Designing an antibody Fv against a Burkholderia immunity protein

The target is immunity protein 22 of a polymorphic toxin system from Burkholderia, or possibly one domain of it: MEKANKVSVWVGKFTDDDDLTDYIENAYDENGDSFNQFRDDTGIDWFDDGFREADMLQPDLSLRENLVGFSWIDSFADVLILQLEAMRSADDNGLILLYNFQYENAESVRPASRVRFVGTFDFQT

The starting Fv, numbered sequentially along each chain, is: VH: QVQLQQSGAELSKPGASVKMSCKASGYTFTDYFMHWIKQRPGQGLEWIGYIYPLRRLIEYNQNFKDKATLTADKSSSTAYMELSSLTSEDSAVYYCAREENGALYWGQGTTLTVSS VL: DIQLTQSPSSLAVSAGDNVTMSCKSSQSRLSSFRAYTHKAWYQQKPGQSPKLLIYWYSNRASGVPDRFTGSGSGTDFTLTISRVQVEDLAIYYCHQNSGVSTFGGGTKLEIK

Computed backbone of the complex, before any changes:
Amino acid sequence: MEKANKVSVWVGKFTDDDDLTDYIENAYDENGDSFNQFRDDTGIDWFDDGFREADMLQPDLSLRENLVGFSWIDSFADVLILQLEAMRSADDNGLILLYNFQYENAESVRPASRVRFVGTFDFQT
Amino acid sequence: QVQLQQSGAELSKPGASVKMSCKASGYTFTDYFMHWIKQRPGQGLEWIGYIYPLRRLIEYNQNFKDKATLTADKSSSTAYMELSSLTSEDSAVYYCAREENGALYWGQGTTLTVSS
Amino acid sequence: DIQLTQSPSSLAVSAGDNVTMSCKSSQSRLSSFRAYTHKAWYQQKPGQSPKLLIYWYSNRASGVPDRFTGSGSGTDFTLTISRVQVEDLAIYYCHQNSGVSTFGGGTKLEIK
């Protein structure tokens, strides 16, 4: 749910940055109907695209190096890294962040979800 | 204090090349995108491209990919833009701008005049 | 290509008036690096470089008076200036940033 100064984070496995981008953006079927696989997997009804950030994790960089450049990262990187180290597998190579959003319902996650919830963190502007 | 200091005004002839600089201070130069933006007299803002030294990424506006070359010198914290094959259409103020949290923080601009 | 349509192109108002300008982005794919899209507003006074006013739709930059208000979501966003002052004479630019940056055409604000 929308929540000021909260950032919710997921990890997943993606083949490349086009795969990650396709996962988080609206796509359209043959009938012109829209869908968004990230929202379907997580059970999120709506989020503001202006507060979403995502990137591939480079295997030759540390977690801290991979996080450089995400918005406000210095205010929550240490806590995020601890959580990632505790739960990320080597195959988790993509990161999705929703700023100003608190994810409240892991029960909405589909069994075949491509992403796993890392946590919600406070960030400082 | 974060500062972007751009090189001085340039006067050039058609067909020549020019290289202008943007010296950064007060932050970790490699960790942020450096953008370049063109503004002709009385006109709007036109994005040229960015350089991101940490990931060795450079991206150009399609309209500038054969006109502009972006480079950076990590040791001097300086970004450079070279404009080639100058024409009168290249007469403009050129800004560098550091991106932080999706927002741009601008240098003072470098005025380029191309005249015969 | 991302297109930003900014309106109006110009306004002439009296000091103390409220003004609103709007920006609409075309739908486009995200940058291949750091898949994001952010919205901002810049003020350019005569003879000066652009200055950040609003980022992330509605966050005021440091030192920006609270009479400058940004709002919007998705592709549609606005700048409102309450109780316009003489020193607000400028051109205002909207901005979408997904690594690739796009600017609106500008709104020239004149104060009578």
């Amino acid at each position: 749910m929308e929540k000021a100064n909260k950032v919710s984070v997921w990890v997943g496995k993606f083949t490349d940055d086009d795969d990650l981008t396709d996962y988080i953006e609206n796509a359209y079927d043959e009938n012109g109907d829209s869908f968004n696989q990230f929202r379907d997997d997580t059970g999120i009804d709506w989020f503001d695209d202006g507060f979403r950030e995502a990137d591939m994790l480079q295997p030759d960089l540390s977690l801290r190096e991979n996080l450089v450049g995400f918005s406000w990262i210095d205010s929550f990187a240490d806590v995020l890294i601890l959580q990632l180290e505790a739960m990320r597998s080597a195959d988790d190579n993509g990161l999705i962040l929703l700023y100003n959003f608190q994810y409240e319902n892991a029960e909405s996650v589909r069994p075949a979800s491509r992403v796993r919830f890392v946590g919600t963190f406070d960030f400082q502007t | 204090q974060v500062q972007l200091q751009q090189s001085g005004a340039e006067l050039s002839k058609p067909g020549a090349s020019v290289k202008m600089s943007c010296k950064a201070s007060g932050y970790t130069f490699t960790d942020y995108f450096m953008h370049w933006i063109k503004q002709r007299p009385g006109q709007g803002l036109e994005w040229i491209g960015y350089i991101y030294p940490l990931r060795r990424l450079i991206e150009y506006n399609q309209n500038f990919k054969d006109k502009a070359t972006l480079t950076a010198d990590k040791s001097s914290s300086t970004a450079y833009m070279e404009l080639s094959s100058l024409t009168s259409e290249d007469s403009a103020v050129y800004y560098c701008a550091r991106e932080e949290n999706g927002a741009l923080y601008w240098g003072q601009g470098t005025t380029l005049t191309v005249s015969s | 290509d991302i297109q930003l349509t900014q309106s109006p192109s110009s306004l002439a108002v009296s000091a103390g008036d409220n003004v609103t300008m709007s920006c609409k982005s075309s739908q486009s794919r995200l940058s291949s690096f750091r898949a994001y899209t952010h919205k901002a507003w810049y003020q350019q006074k005569p003879g000066q470089s652009p200055k950040l006013l609003i980022y992330w739709y509605s966050n005021r930059a440091s030192g920006v008076p609270d009479r400058f208000t940004g709002s919007g979501s998705g592709t549609d966003f606005t700048l409102t200036i309450s109780r316009v002052q003489v020193e607000d004479l400028a051109i205002y630019y909207c901005h979408q940033n997904s690594g690739v940056s796009t600017f609106g055409g500008g709104t020239k604000l004149e104060i009578k």

All structures and effects on binding described here are computed, and none is measured.

What happens when the starting Fv, the first template, receives VH R55Y, VH N101S and VL R29L? Predicted affinity falls sharply. In the template, VH R55 forms a salt bridge with target D55 and lies against L61, while VH N101 hydrogen-bonds to the backbone of target W72. VL R29 only grazes the target. The variant cannot be placed reliably, but tyrosine lacks the charge for that bridge, and serine may be too short to reach W72.

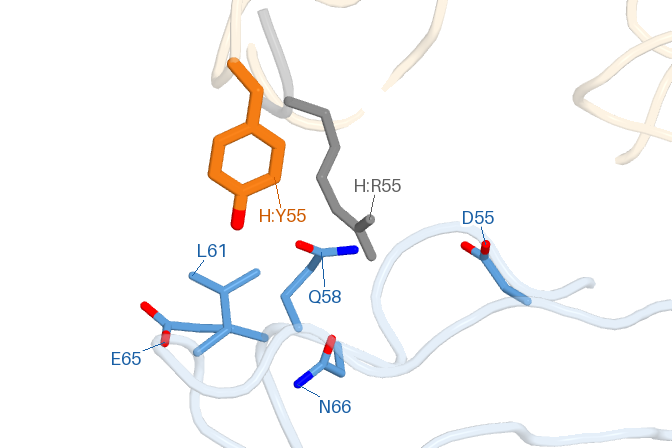
VH R55Y, overlaid on the template's pose near target D55, Q58 and L61, with the old side chain gray, the new one orange and target residues blue. These views use one predicted model apiece and draw its polar contacts as dashes; the description keeps to bonds found in a majority of the models.

How does the template respond to VH D31L with VL F33K? It is predicted to bind far more weakly. VH D31 rests on target V68, and VL F33 on target D55. Leucine beside a valine and lysine beside an aspartate both look sensible, yet no dependable binding geometry emerges, so the contacts cannot say which mutation is responsible.

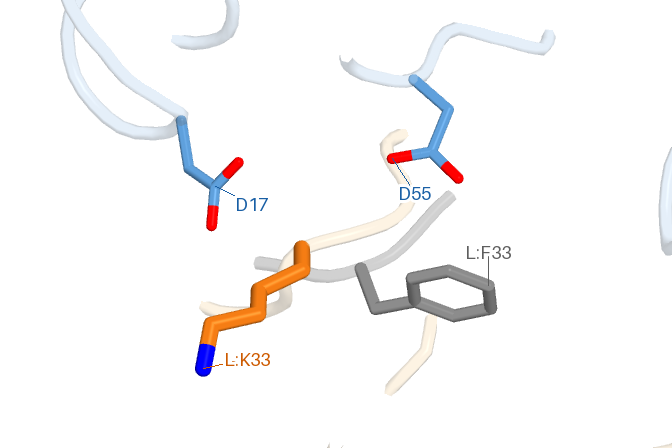
VL F33K, shown with target D17 and D55.

What is the effect of VL R34Y with VL H38A? The modelled interface deteriorates badly, leaving the pose uncertain. VL R34 pairs with target D55, hydrogen-bonds to the backbone of V68 and G69, and lies along G69 and F70. VL H38 hydrogen-bonds to target E53. Tyrosine cannot match arginine's charge and spread of hydrogen-bond donors, and alanine has no polar side chain, so either loss could matter.

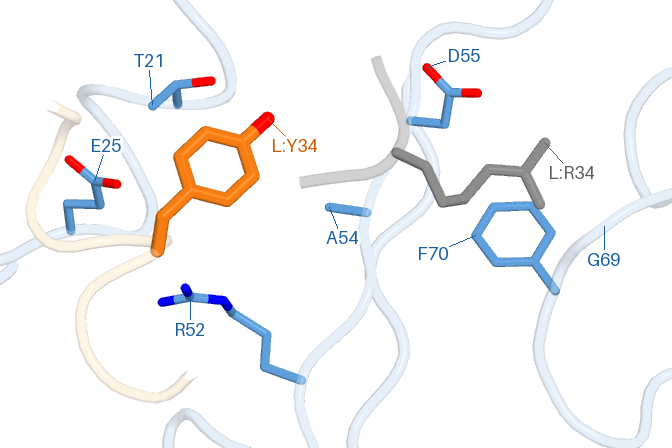
VL R34Y, overlaid on the template's pose near target D55, G69 and F70.

Suppose the mutations are VH D31I and VL W56L? Predicted affinity is much lower. VL W56 nestles among target F51, S71, W72, Y99 and F123, a largely aromatic patch suited to a broad, flat ring. Leucine probably fills it poorly. However, the variant has no trustworthy pose, and the isoleucine in VH, at the position facing target V68, may contribute too.

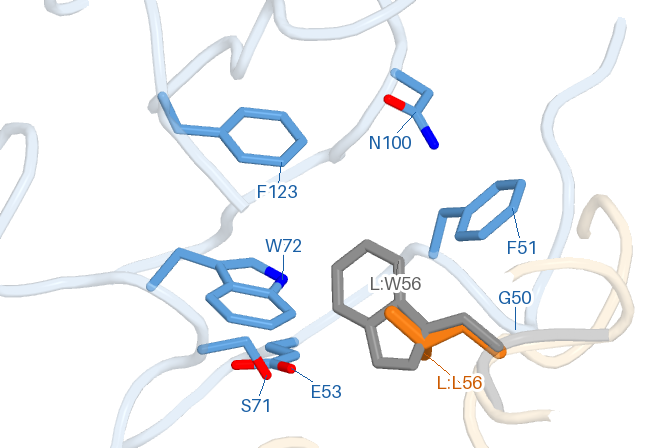
VL W56L, overlaid on the template's pose near target F51, S71, W72 and F123.

How do VH R55D, VH N101S and VL Y57L fare together? The set is predicted to be severely damaging, and its placement is unresolved. In the template's geometry, aspartate would bring a negative charge toward target D55, where VH R55 supplies a positive one. Serine again shortens the side chain that bonds to target W72, and leucine replaces the VL ring lying against target F51.

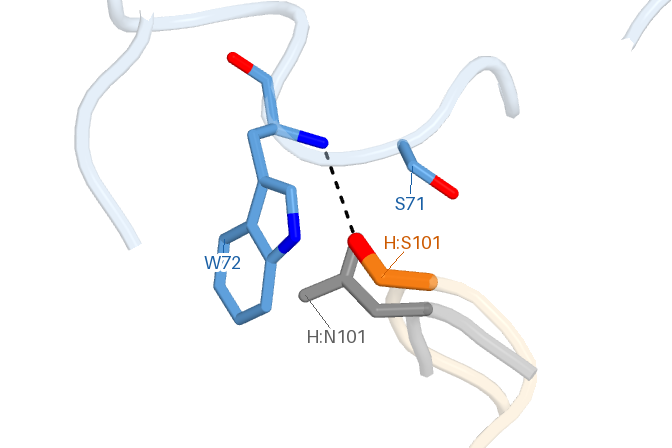
VH N101S, shown with target S71 and W72.

What does a trial of VL R34M and VL Y36N show? Predicted affinity falls a long way. Methionine keeps much of arginine's length but cannot form its salt bridge with target D55 or its hydrogen bonds to the target backbone. Asparagine removes the ring that VL Y36 sets against target E53. With no credible model of the complex, the suggestion that a long side chain alone is insufficient at VL 34 remains an inference.

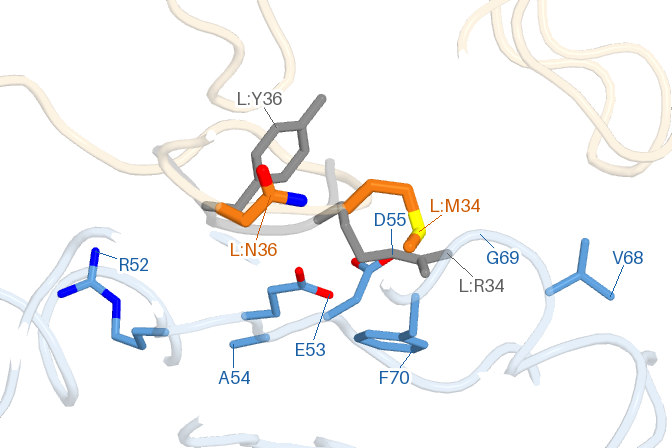
VL R34M and Y36N, shown with target E53, D55, G69 and F70.

And VL R34L combined with VL Y57G? This variant is predicted to bind much more weakly, in no well-defined orientation. Leucine offers only hydrocarbon to the carboxylate of target D55 and the nearby backbone carbonyls. Glycine leaves no side chain to meet target F51 and may loosen CDR-L2 as well.

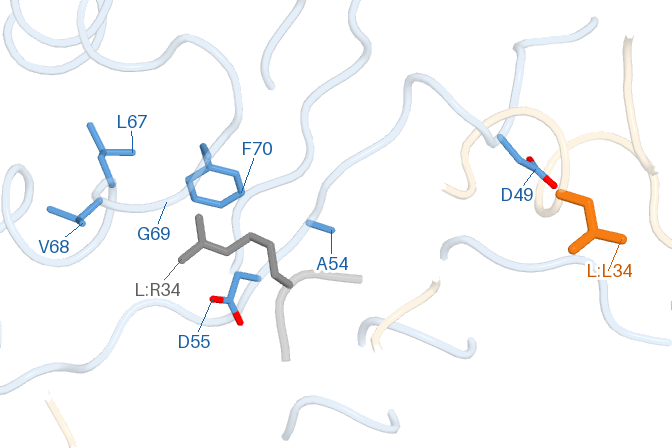
VL R34L, overlaid on the template's pose near target D55, V68, G69 and F70.

What comes of VH D31Y, VL F33L and VL Y55W? Predicted affinity is lower. The mutations enlarge the VH side chain at target V68, remove the VL ring at target D55, and add bulk where the framework residue VL Y55 meets target W72. Tryptophan might crowd that spot, but the complex is too uncertain to show it or to single out any mutation.

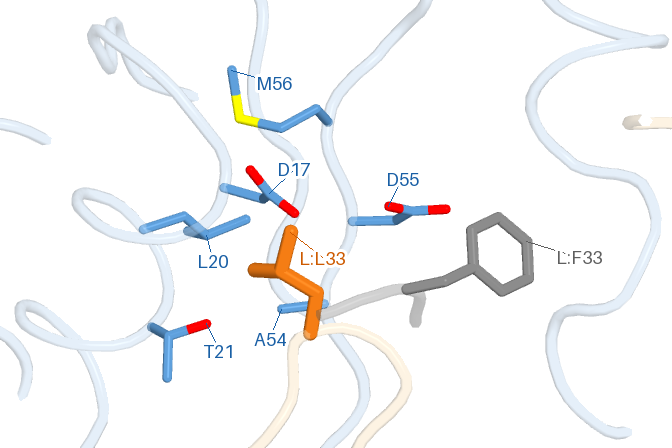
VL F33L, overlaid on the template's pose near target D17, A54, D55 and M56.

How does the pairing of VL R29Y and VL F33E turn out? The modelled interface deteriorates markedly, and the Fv finds no convincing position. VL R29 only brushes target T21, D22 and E25, though its charge suits that acidic surface. Glutamate at VL 33 would sit by target D55. Removing a positive charge and adding a negative one plausibly makes CDR-L1 a poorer electrostatic match.

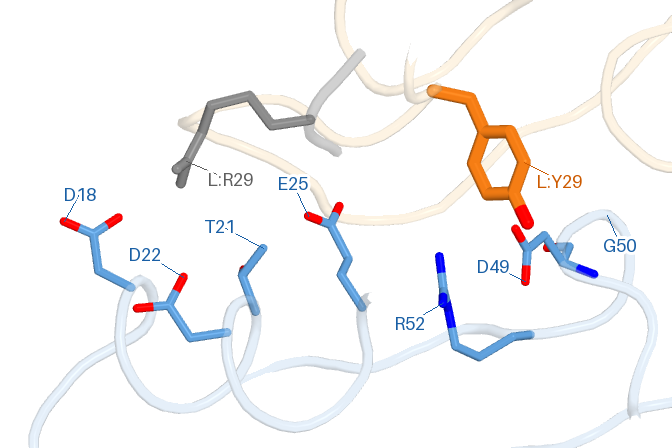
VL R29Y, overlaid on the template's pose near target T21, D22 and E25.

What about VL S32G with VL F33N? The pair is predicted to be damaging. VL S32 has only a marginal contact with target D17, while VL F33 leans on target D55. The new contacts cannot be established. Every replacement of VL F33 so far accompanies a predicted loss, which suggests that its ring supports the loop or the interface, although it is never changed alone.

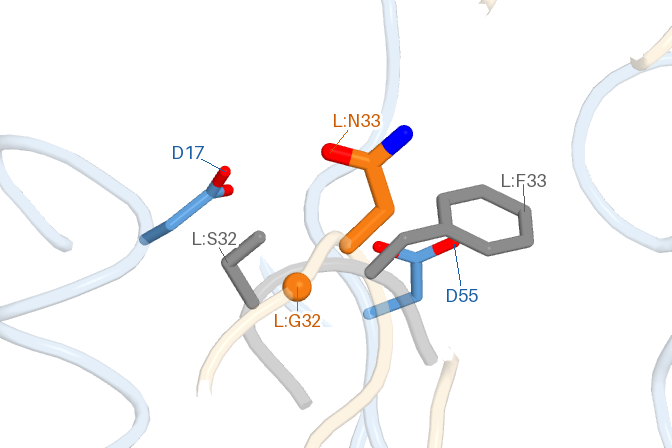
VL S32G and F33N, shown with target D17 and D55.

Where do VL S31G and VL A35P lead? Predicted affinity falls. VL A35 forms a backbone-to-backbone hydrogen bond with A54, in a strand of the target. Proline still touches A54, but it has no amide hydrogen and the bond disappears, a likely cause of the decline. Glycine gives up the faint contact of VL S31 with target T21, and VL H38 gains a hydrogen bond to target S71. The starting Fv remains the template.

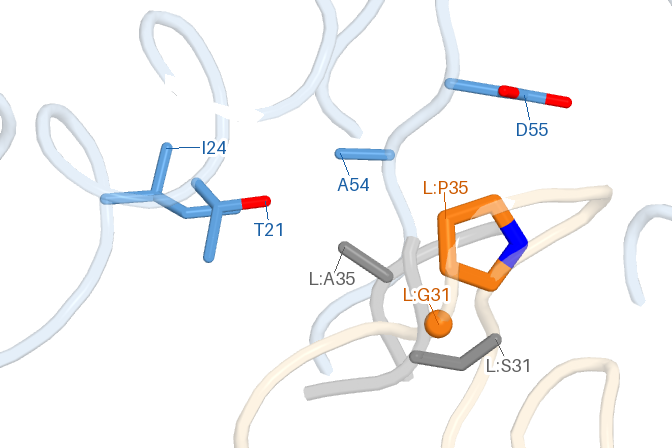
VL A35P and S31G, shown with target T21, I24, A54 and D55.

What follows from VL L30V and VL R34Y? Predicted affinity is far lower, with no reliable pose. VL L30 fits against target I24, E25 and R52, and the shorter valine may not reach as well. Tyrosine once more removes the charge facing target D55. Aromatic and aliphatic replacements of VL R34 all accompany large predicted losses, pointing to a need for arginine's chemistry, though each comes with another mutation.

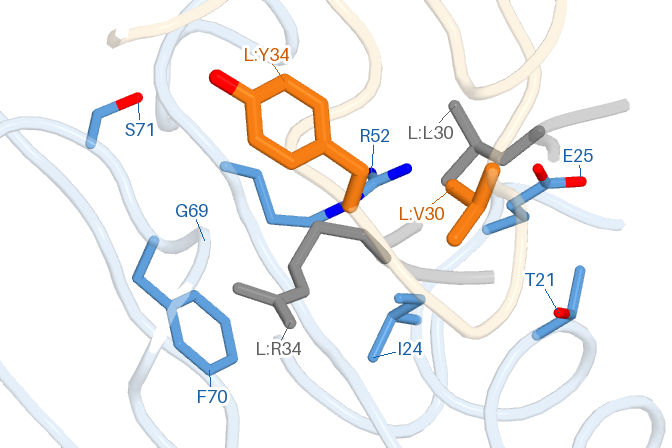
VL R34Y and L30V, shown with target I24, E25, R52, G69 and F70.

What happens with VH D31Y, VL S32K and VL N59I? Predicted affinity rises. Whereas VL S32 only skims target D17, the longer, positive lysine reaches target D18 and forms a salt bridge. VH Y31 keeps the contact with target V68, VL 59 trades a slight touch on target T125 for one on W72, and VL A35 stops resting on target A54. The bridge is an appealing explanation, but the trial does not isolate it. This variant becomes the template.

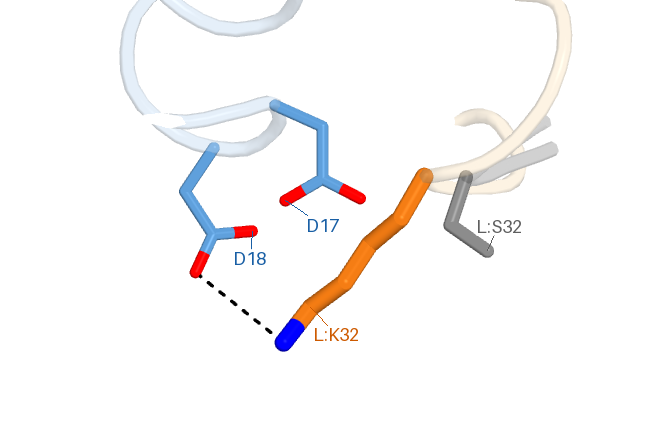
VL S32K, shown with target D17 and D18.

How does that template respond to VL Y57E and VL V100G? The modelled interface improves. Here VL Y57 hydrogen-bonds to target D48 and contacts G50 and F51, whereas glutamate keeps only the F51 contact. VL 100 makes no steady contact before or after. Elsewhere, VL W56 gains a hydrogen bond to target S71, VL A35 settles back against target A54, and VL R34 loses its bond to the target G69 backbone. These shifts do not clearly explain the gain, but both mutations are carried forward.

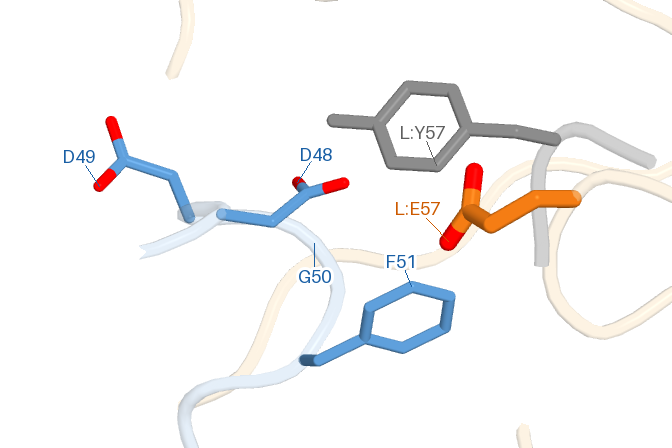
VL Y57E, shown with target D48, D49, G50 and F51.

What is the result of adding VH F33V and VL S31G? The pair is predicted to be advantageous. Neither VH F33 nor its replacement steadily contacts the target, and VL 31 merely grazes target T21 in both forms. The effect may be indirect: VH R56 gains a salt bridge with target D60 and VL L30 now meets target T21, while VL H38 loses a bond to the target G50 backbone. Both mutations join the template, which makes proline the likelier culprit in the earlier trial of VL S31G.

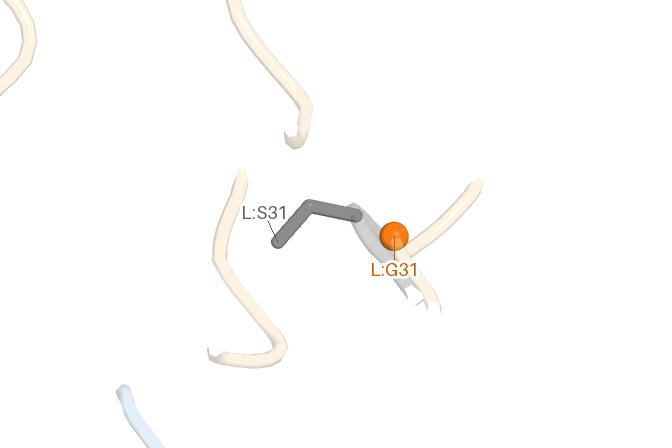
VL S31G, with no target residue near enough to be drawn.

What do VL S28D and VL A35Q do? They are predicted to be tolerated, leaving affinity about the same. VL S28 hydrogen-bonds to target D49, and the like-charged aspartate loses that contact. Glutamine, unlike proline, preserves the backbone bond with target A54. It also reaches target I24 and hydrogen-bonds to T21, which VL L30 no longer rests on. Gains and losses may cancel, and the template is unchanged.

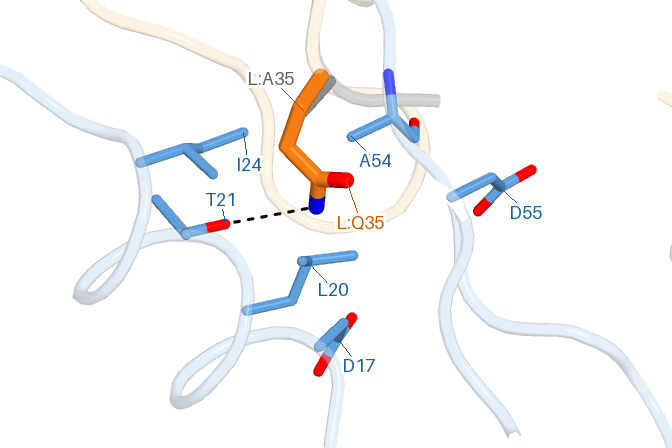
VL A35Q, shown with target T21, I24 and A54.

How do VH L54I, VH R55N and VL H38D play out? Predicted affinity falls steeply. In the template, VH L54 covers target L61 and V68, VH R55 engages target D55, Q58, L61 and the N66 backbone, and VL H38 bonds to target E53. The variant docks differently: VH I54 has no steady partner, VH N55 meets target A106, E107 and V109, and VL D38 bonds to target S113. Losing a salt bridge and bringing an acid toward E53 may disfavor the original site. The template is retained.

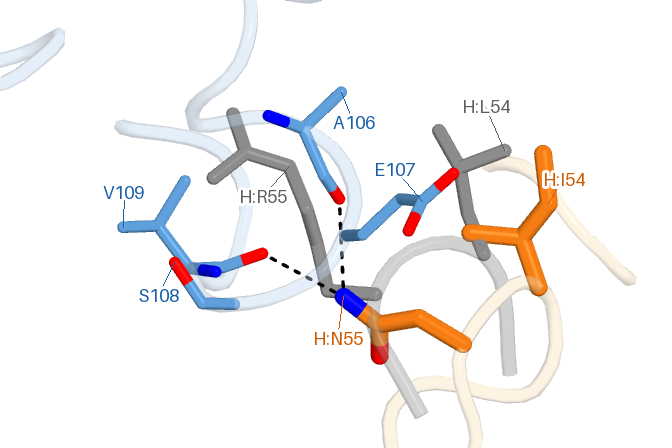
VH R55N and L54I near target A106, E107 and V109, with the template superimposed on the variant's pose.

The best design overall carries VH D31Y and F33V with VL S31G, S32K, Y57E, N59I and V100G. It is predicted to bind far more tightly than the starting Fv, with a confidently modelled interface.

Its sequence is: VH: QVQLQQSGAELSKPGASVKMSCKASGYTFTYYVMHWIKQRPGQGLEWIGYIYPLRRLIEYNQNFKDKATLTADKSSSTAYMELSSLTSEDSAVYYCAREENGALYWGQGTTLTVSS VL: DIQLTQSPSSLAVSAGDNVTMSCKSSQSRLGKFRAYTHKAWYQQKPGQSPKLLIYWESIRASGVPDRFTGSGSGTDFTLTISRVQVEDLAIYYCHQNSGGSTFGGGTKLEIK

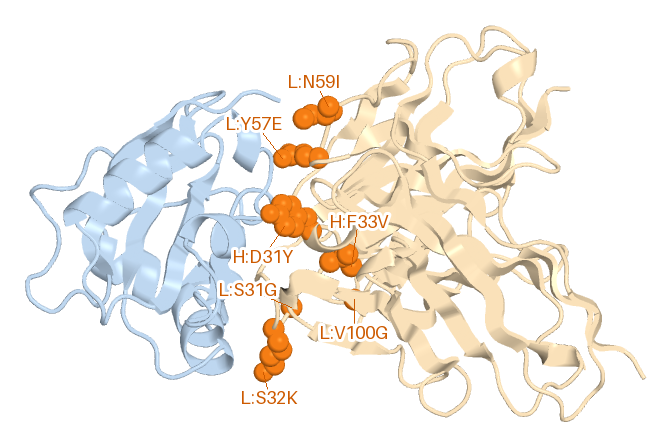
The final complex, with the target pale blue, the Fv pale orange and side chains that differ from the start as orange spheres.

What, then, does this target want from a binder? The predictions favor positive side chains that reach its acids: VL R34 and VH R55 at target D55, VL K32 at D18, and VH R56 at D60. They favor a large aromatic, VL W56, in the patch around target F51, W72, Y99 and F123, with VL Y55 alongside. VH L54 and VL L30 supply hydrophobic contact at target L61 and V68 and at target I24, respectively. Hydrogen bonds from VH N101 to the target W72 backbone, VL H38 to target E53, and the VL 35 backbone to target A54 complete the fit.

The predictions argue against removing either arginine at target D55, shrinking VL W56, replacing VL F33, or putting proline at VL 35. Acids facing target D55 or E53 also look unfavorable, although VL E57 is accommodated close to target D48. Because every trial combines mutations, these preferences for individual positions remain inferences.